# Editing a minibinder against a Sphingomonas Slp family lipoprotein

Target, an Slp family lipoprotein from Sphingomonas (possibly one domain of it): MWGCADSSISPAPKEIGAIAAKPRPARTPAQTGFDPAEIETLRTISVAPLSPDQGIDDRNIGKRVRWAGAVQYMEASDKGVCLTILYALSGEHGEPRWTPEPTYQTFKACATGSYDPELVRESTNVTIVGKISGKTYIGMGGGGSPGPIVEVEKLFRWSDCVAGDTSPVCKYGFLSPKTVPGD

Starting binder: MKRRKGESDEEFEKRFYRLMQIKYVLKKYQIRNLKDFNKALKTLQEELPPDLVQAVKEYLEEQE

The two are predicted to dock like this:
């Protein structure tokens, strides 16, 4: 890649490149505790190669994305809950990669129902699969910036525990929101 | 992590991002404490920006 990195017009999506950038031998299970079957399910879902900044373009409404990140905060919505998520590039398993450089992109992920607050809370690492449904201003102090809204189809929770910790909160995987009974 | 009084959204986002970077480093390099940190220090210095390595050290010192 020898061209001007700043003026890319049609480069490959960053998420795809990040996944391909680390072709190392298989890691030991003791380091991560990943369930290979759920990881394979997550990785094989067909998605559009978009970043959240591209997701604010109305032409991308309806496209499915797979975006990793961490929950900054949660808000009640008329449909259930919305998570404001700081985006991260994906590592080789689809997990958020927080080094070496920040992306500073943010998106909102909304779902019908609610998630267990012991499993989905501030600082929880997640990967969201869902369709872009619009855009909104994202911010807490009235100085927000535009970011896409994703209607959640799947939420994958990553453990933040160090390898060898077996407490129940260290387990990870897909979470389904619990629906509030209708009228 | 809570937003500090008077902190802008941008300042909070940067501080939140740095916390996520620290936690990521601890998990990736299997660092639970300062002893583990010192054992990994040479690798951390080779692979990470110096300011992040220092931030990880300071975080671990605060957990004592």
């Amino acid at each position: 890649m020898w061209g001007c990195a700043d003026s890319s017009i049609s480069p490959a999506p960053k998420e795809i490149g990040a996944i391909a950038a680390k072709p190392r031998p298989a890691r030991t299970p003791a380091q991560t505790g990943f369930d290979p079957a759920e990881i394979e399910t997550l990785r094989t879902i067909s998605v559009a190669p978009l970043s959240p900044d591209q997701g604010i373009d109305d032409r991308n409404i309806g496209k499915r994305v797979r975006w990793a990140g961490a929950v900054q905060y949660m808000e009640a919505s008329d449909k259930g809950v919305c998570l404001t998520i700081l985006y991260a590039l994906s590592g080789e398993h689809g997990e958020p990669r927080w080094t070496p450089e920040p992306t500073y992109q943010t998106f909102k992920a909304c779902a019908t129902g609610s998630y267990d607050p012991e499993l989905v809370r501030e600082s929880t690492n997640v990967t969201i699969v869902g369709k872009i449904s619009g855009k909104t201003y994202i911010g807490m102090g009235g100085g927000g910036s535009p970011g896409p809204i994703v209607e959640v189809e799947k939420l994958f929770r990553w453990s933040d525990c160090v390898a060898g910790d077996t407490s129940p909160v260290c387990k990870y995987g897909f979470l389904s929101p619990k629906t509030v009974p209708g009228d | 992590m809570k937003r500090r009084k008077g902190e802008s959204d941008e300042e909070f986002e940067k501080r939140f991002y740095r916390l996520m970077q620290i936690k990521y480093v601890l998990k990736k390099y299997q660092i639970r404490n300062l002893k583990d940190f010192n054992k990994a220090l040479k690798t951390l210095q080779e692979e990470l920006p110096p300011d992040l390595v220092q931030a990880v050290k300071e975080y671990l010192e605060e957990q004592e």

All structures and outcomes here are computed predictions, and none was measured in an assay.

Trial 1. Following Val53Ile, predicted binding was essentially unchanged, and the starting design remained the parent. Position 53 lay in the binder's third helix, where neither side chain made steady contact with the target, so the extra methyl group probably had little to act on.

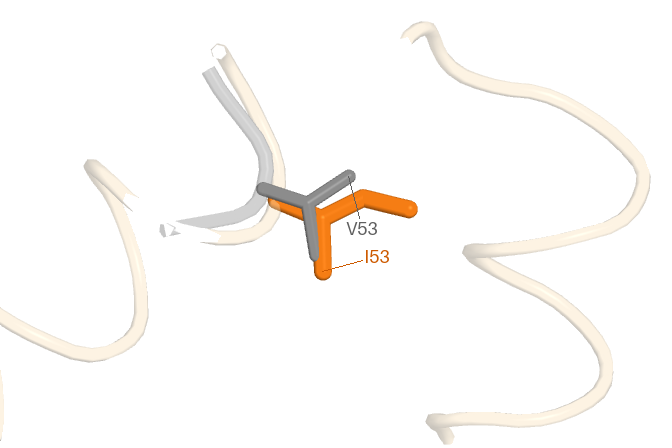
Val53Ile, with the old side chain gray and the new one orange; target residues, blue in these close-ups, are too distant to appear. Here and below, any dashes link polar atoms that lie close in one sampled model; the discussion ignores those that don't recur across predictions.

Trial 2. With Phe16Asp + Lys27Met, the binder was expected to bind far less tightly. Both sites lay in the first helix. Phe16 had packed against target Ala70, Val71, Gln72, Leu86 and Ser123, whereas Asp16 only touched Leu86 and hydrogen-bonded to Gln72. Met27 stayed against target Asp160 but lost lysine's bond to the Ser159 backbone. Putting a charge on a largely nonpolar patch was plausibly costly, though neither edit was tested alone.

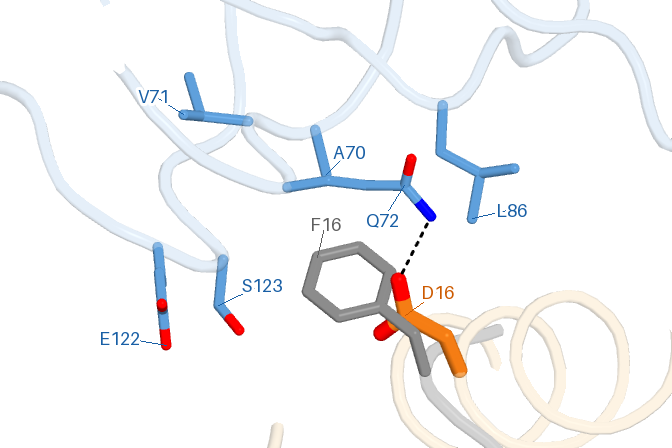
Phe16Asp beside target Ala70, Val71, Gln72, Leu86 and Ser123.

Trial 3. For Ile31Asn, the prediction was little change in affinity, and the parent stayed. Neither residue at this loop position steadily touched the target. Elsewhere, binder Gln21 switched its hydrogen bond from the backbone of target Trp98 to that of Thr99, without evident benefit.

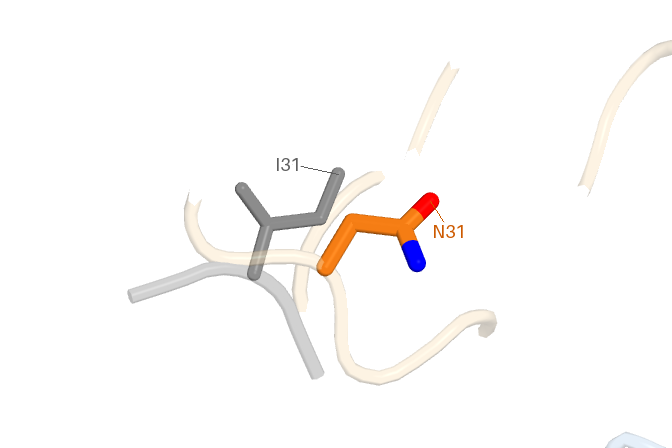
Ile31Asn, with no target residue near enough to draw.

Trial 4. Following Tyr17Trp, modelled binding was severely impaired. In the first helix, Tyr17 had nestled among target Leu86, Trp98, Pro102 and Tyr104. The variant could not be placed reliably, so its contacts were unknown. One reasonable inference is that the double ring was too bulky for this site.

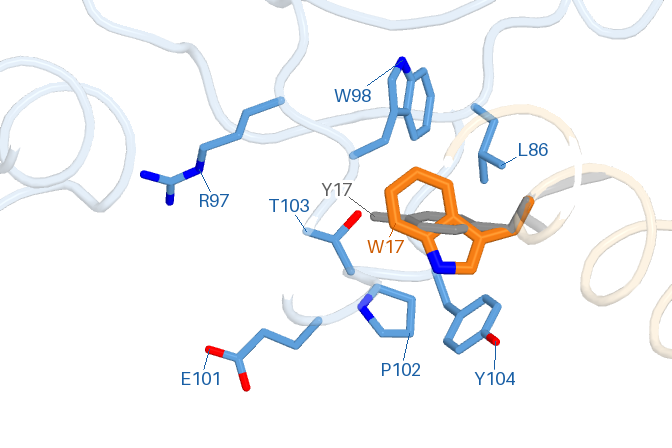
Tyr17Trp laid onto the parent's pose, near target Leu86, Trp98, Pro102 and Tyr104.

Trial 5. With Tyr17Trp + Gln30Leu, the binder was again expected to bind far less tightly, and its position was uncertain. Gln30, in a loop, had only grazed target Val162 and Ala163. Leucine there did not rescue the tryptophan substitution, which had been damaging by itself.

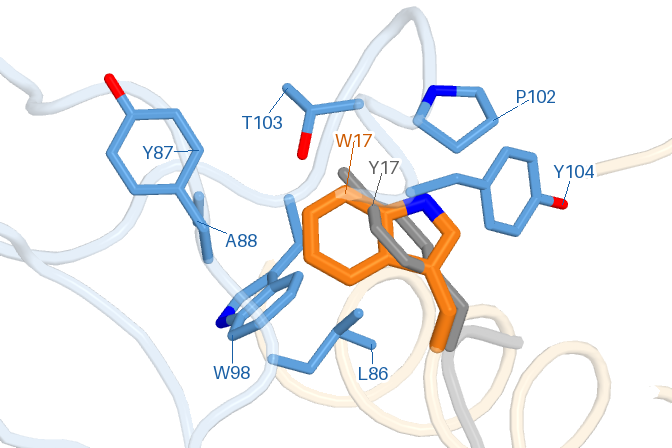
Tyr17Trp laid onto the parent's pose, near target Leu86, Tyr87, Trp98 and Tyr104.

Trial 6. For Arg3Lys + Asp9Ser + Tyr17Arg + Tyr24Lys, the prediction was a large loss of affinity, with no dependable binding arrangement. Arg3 had brushed target Met140 and Gly141, Asp9 had bonded to the Met140 backbone, and Tyr24 had lain against Arg97, Trp98 and Thr99. Replacing both tyrosines around target Trp98 with positive charges was a likely, but unisolated, cause.

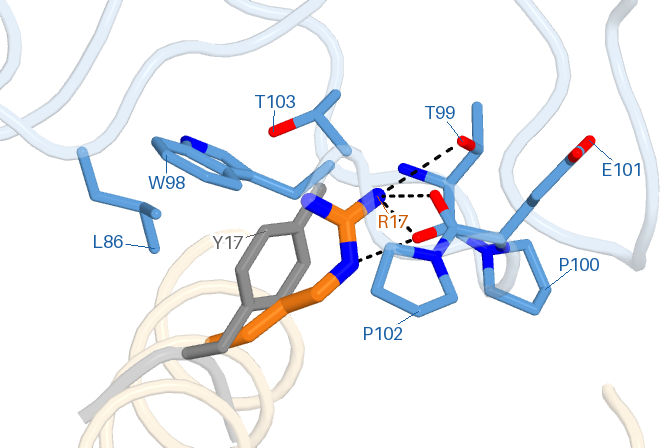
Tyr17Arg near target Leu86, Trp98, Thr99 and Pro102.

Trial 7. Following Tyr17Met + Tyr24Leu, predicted binding was greatly impaired, and no trustworthy complex emerged. Both replacements were hydrophobic, yet the two rings that had contacted target Trp98 were gone. Nonpolar character alone apparently could not substitute for the pair.

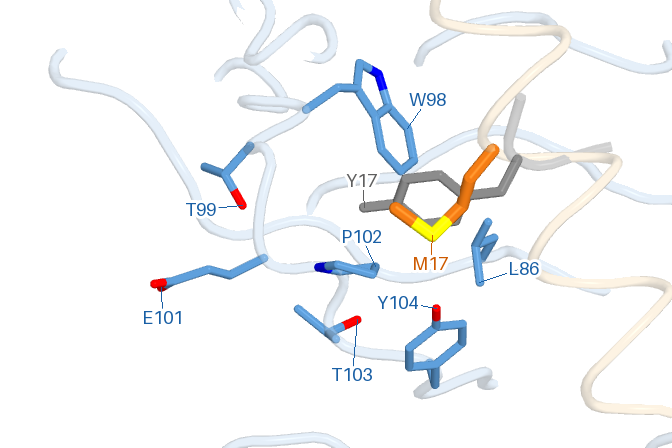
Tyr17Met near target Leu86, Trp98, Pro102 and Tyr104.

Trial 8. With Met1Tyr + Asp9Met + Gln21Leu + Ile31Trp, the binder was expected to bind less tightly. Tyr1 kept a backbone hydrogen bond to target Glu122, and Trp31 made no lasting contact. Met9 and Leu21, both in the first helix, still packed but gave up bonds to the target backbone at Met140 and Trp98, respectively. Those losses may have mattered, although the whole binder also shifted.

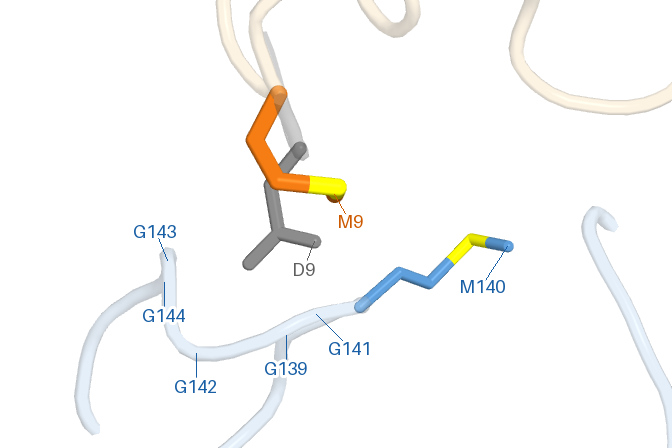
Asp9Met beside the target loop from Gly139 to Gly144.

Trial 9. For Phe12His + Leu48Glu, the prediction was a gain of affinity, and this design became the parent. In the first helix, Phe12 had grazed target Gln72 and Met140, while His12 made no steady contact. Loop residue 48 only brushed target Thr99, before and after. Binder Tyr17 and Gln30 gained bonds to the backbones of target Glu101 and Ala163, and Glu13 lost its bond to Thr106. The edited residues' own contacts did not explain the gain.

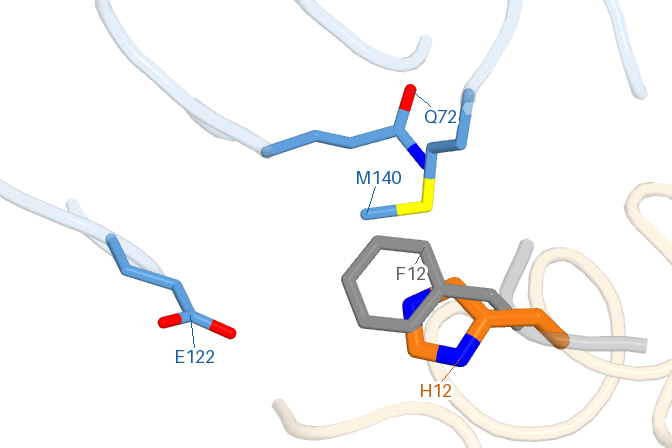
Phe12His near target Gln72, Glu122 and Met140.

Trial 10. Following Met1Lys, modelled binding was about the same, and the edit was not kept. The backbone hydrogen bond between the binder's first residue and target Glu122 faded to a light touch, suggesting that it contributed little.

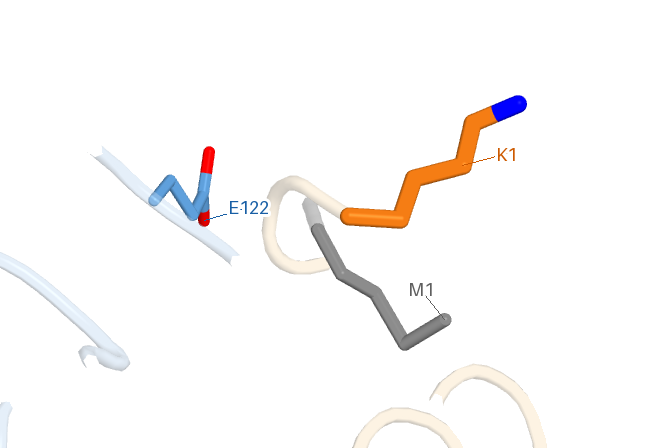
Met1Lys beside target Glu122.

Trial 11. With Met1Lys + Phe16Asn + Lys23Asp + Tyr24Val, the binder was expected to bind far less tightly and could not be positioned with confidence. Met1Lys had been harmless alone, and Lys23 had scarcely reached target Ser123. Suspicion therefore fell mainly on losing Phe16 from the target's Ala70 and Leu86 patch and Tyr24 from beside Trp98.

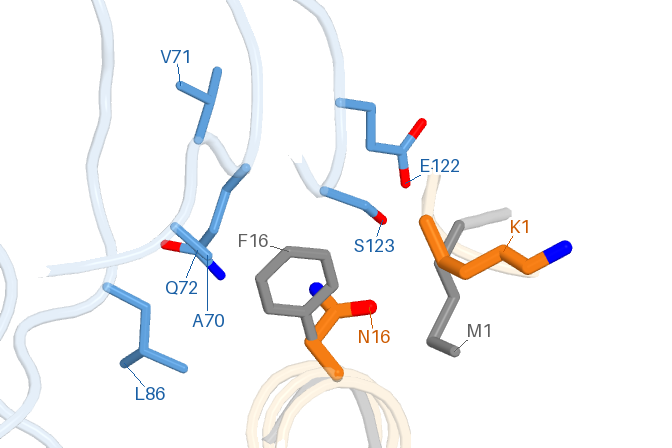
Phe16Asn and Met1Lys laid onto the parent's pose, near target Ala70, Gln72, Leu86 and Glu122.

Trial 12. For Lys14Ala + Leu19Ile + Met20Phe + Lys27Arg, all in the first helix, the prediction was a large loss of affinity. Ala14 still touched target Tyr104, and position 19 stayed clear. Phe20 kept methionine's contacts with target Ala70, Trp98 and Ser123 and added Asn125. Arg27 kept a bond to the target's Cys161 backbone but packed against Pro29 instead of Asp160. The rigid ring may have crowded its neighbors, since the parent's Tyr17 and Gln30 hydrogen bonds vanished, but the cause was unclear.

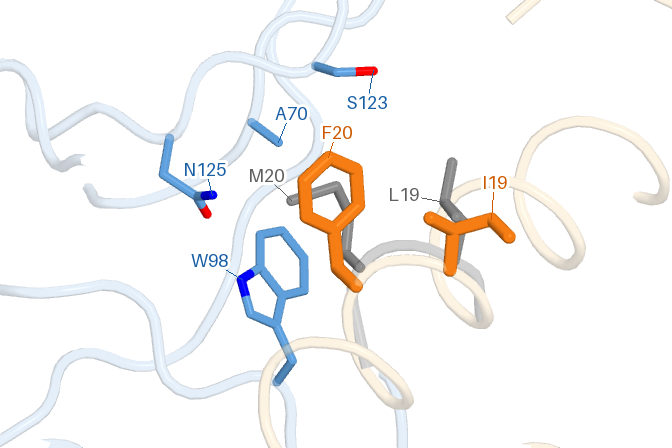
Met20Phe and Leu19Ile, with target Ala70, Trp98, Ser123 and Asn125.

Trial 13. Following Glu13Gln, predicted binding improved, and the variant became the parent. Glu13, in the first helix, had rested against target Leu86 and Tyr104, while Gln13 hydrogen-bonded to Gln72 and Thr106. An amide can both donate and accept hydrogen bonds, and is cheaper to bury than a carboxylate, which probably suited this uncharged surface.

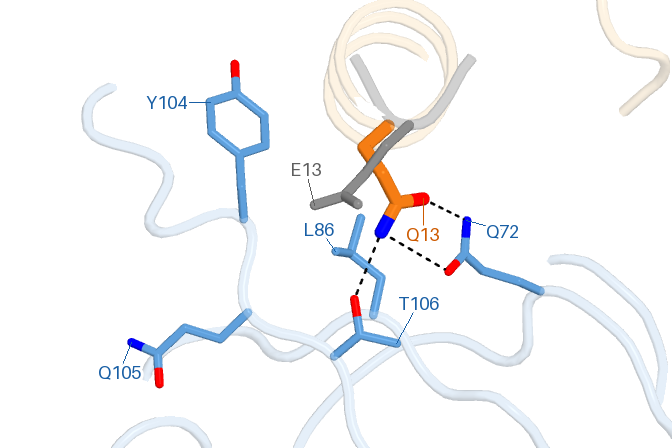
Glu13Gln among target Gln72, Leu86, Tyr104 and Thr106.

Trial 14. With Arg3Pro + Leu19Ile + Lys28Glu + Gln30Val, the binder was expected to bind far less tightly. Pro3 lost arginine's bond to the target's Met140 backbone, Ile19 made no steady contact, and Val30 lost both packing on target Val162 and Ala163 and a bond to the latter's backbone. The binder shifted, and Gln13 released target Gln72. A new salt bridge from Glu28 to target Arg24 apparently could not compensate.

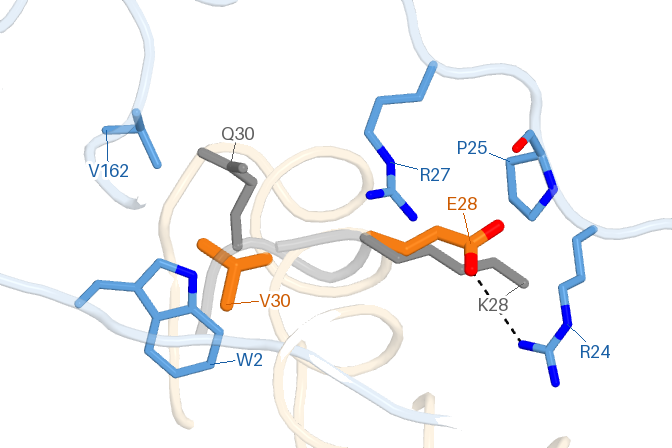
Gln30Val and Lys28Glu, with the old binder laid onto the new pose, near target Arg24, Arg27 and Val162.

Trial 15. For Asp9Glu + Tyr17Ile + Gln21Leu + Asp36Ser, the prediction was a large loss of affinity. Glu9 lost the bond to target Met140, and Ile17 no longer reached Trp98. Leu21 packed on target Trp98, Thr99 and Pro100, but positions 17 and 21 both stopped bonding to the Thr99 backbone. Position 36, in the second helix, stayed off the interface. The binder shifted, and the combined loss of hydrogen bonds may have been responsible.

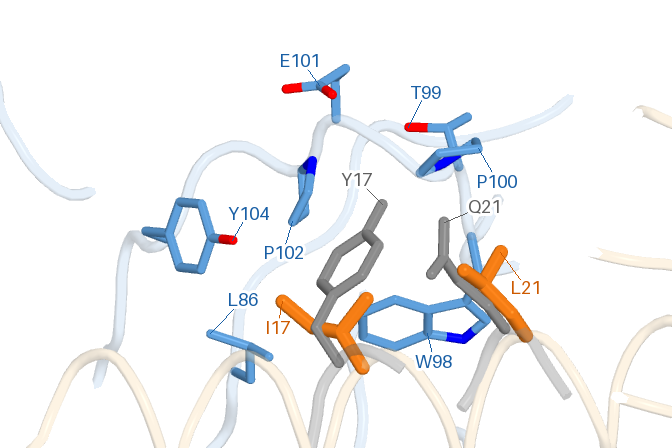
Tyr17Ile and Gln21Leu near target Leu86, Trp98, Thr99, Pro100 and Tyr104.

Trial 16. Following Asp9Pro + Gln21Asp, modelled binding was impaired. Pro9 lost the bond to target Met140 and only skimmed Gly143. Asp21 left target Trp98 and Thr99 for salt bridges with Arg24 and Arg27. As the binder moved, its Tyr17 lost target Tyr104 and its Tyr24 lost Arg97, so the charge pairs seemingly came at the expense of central packing.

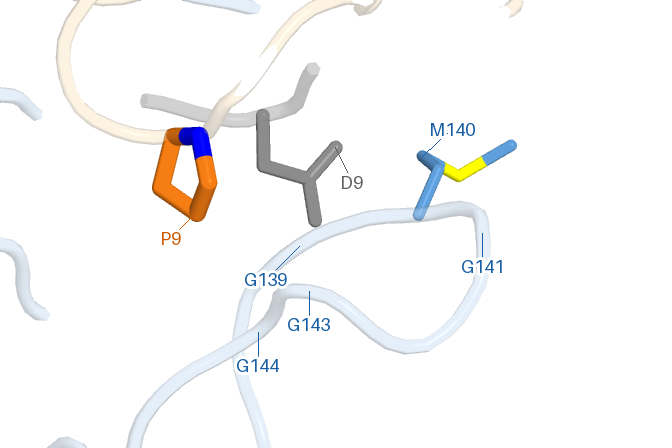
Asp9Pro beside target Gly139, Met140, Gly143 and Gly144.

Trial 17. With Tyr17Val + Leu26Arg, the binder was expected to bind about as tightly, and the parent stayed. Valine retained only target Pro102 and Tyr104, while position 26 brushed Val162 as before. In the shifted complex, binder Gln13 gained packing on target Tyr104 and Phe16 on Ser123, perhaps compensating. Tyrosine was thus not indispensable at position 17, at least in this background.

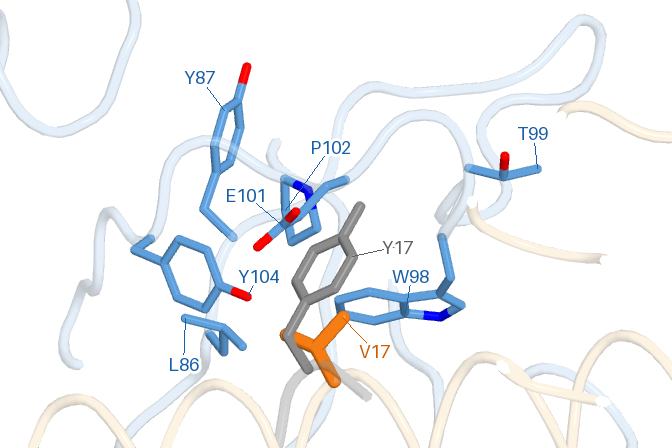
Tyr17Val near target Leu86, Trp98, Pro102 and Tyr104.

Trial 18. For Asp9Asn + Phe16Met + Gln21Met + Tyr29Phe, the prediction was a gain of affinity, and the edits were kept. Asn9 hydrogen-bonded to target Gln72 and made backbone-to-backbone bonds with Met140 and Gly142. Met16 covered target Ala70, Val71, Gln72 and Leu86, much as phenylalanine had. Met21 traded a hydrogen bond for packing across target Trp98, Thr99 and Pro100, and Phe29 reached Arg27, which tyrosine had not. The binder shifted, bringing His12 into a bond with target Gln72. No single edit could be credited.

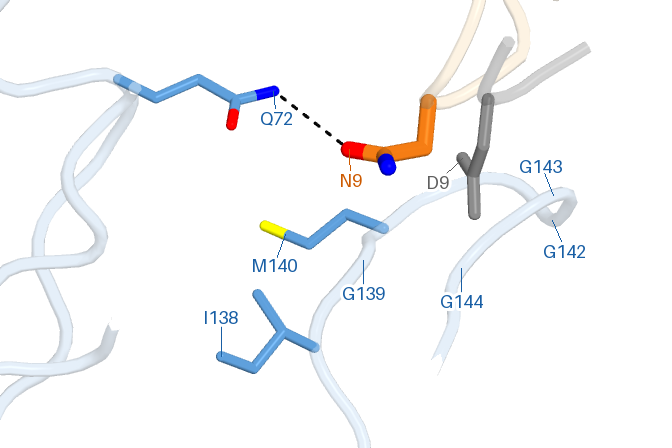
Asp9Asn with target Gln72, Gly139, Met140 and Gly142.

The best design carried Asp9Asn + Phe12His + Glu13Gln + Phe16Met + Gln21Met + Tyr29Phe + Leu48Glu, and was predicted to bind far better than the start, with a confidently modelled interface.

Final binder: MKRRKGESNEEHQKRMYRLMMIKYVLKKFQIRNLKDFNKALKTLQEEEPPDLVQAVKEYLEEQE

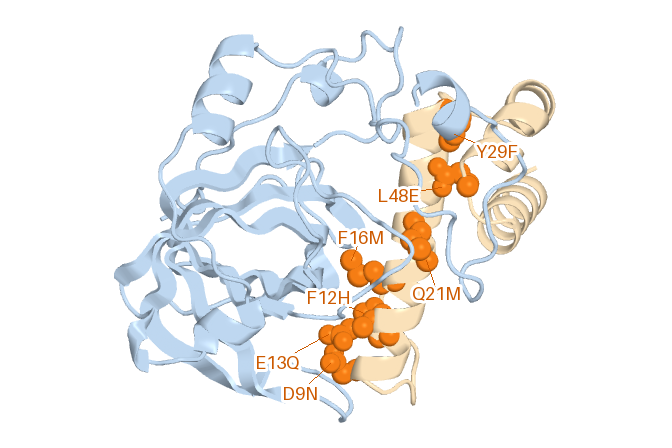
The final complex, with the target pale blue, the binder pale orange and side chains that differ from the start as orange spheres.

For this target, the predictions favor a binder whose first helix carries most of the interface. At one end, neutral polar side chains (Asn9, His12 and Gln13) hydrogen-bond to target Gln72, with Gln13 also reaching Thr106; only Gln13's benefit was isolated. In the middle, they favor methionine or phenylalanine at 16 against target Ala70 and Leu86, and Tyr17, Met20, Met21 and Tyr24 around target Trp98, although valine was tolerated at 17 in one design. Further along, binder Lys27 and Gln30 offer hydrogen bonds to the target backbone at Ser159 and Ala163.

The predictions argue most directly against tryptophan at 17. Evidence from combined edits also discourages small polar residues at 16, replacing Tyr24, phenylalanine at 20, and salt bridges to target Arg24 or Arg27 that come at the cost of established contacts.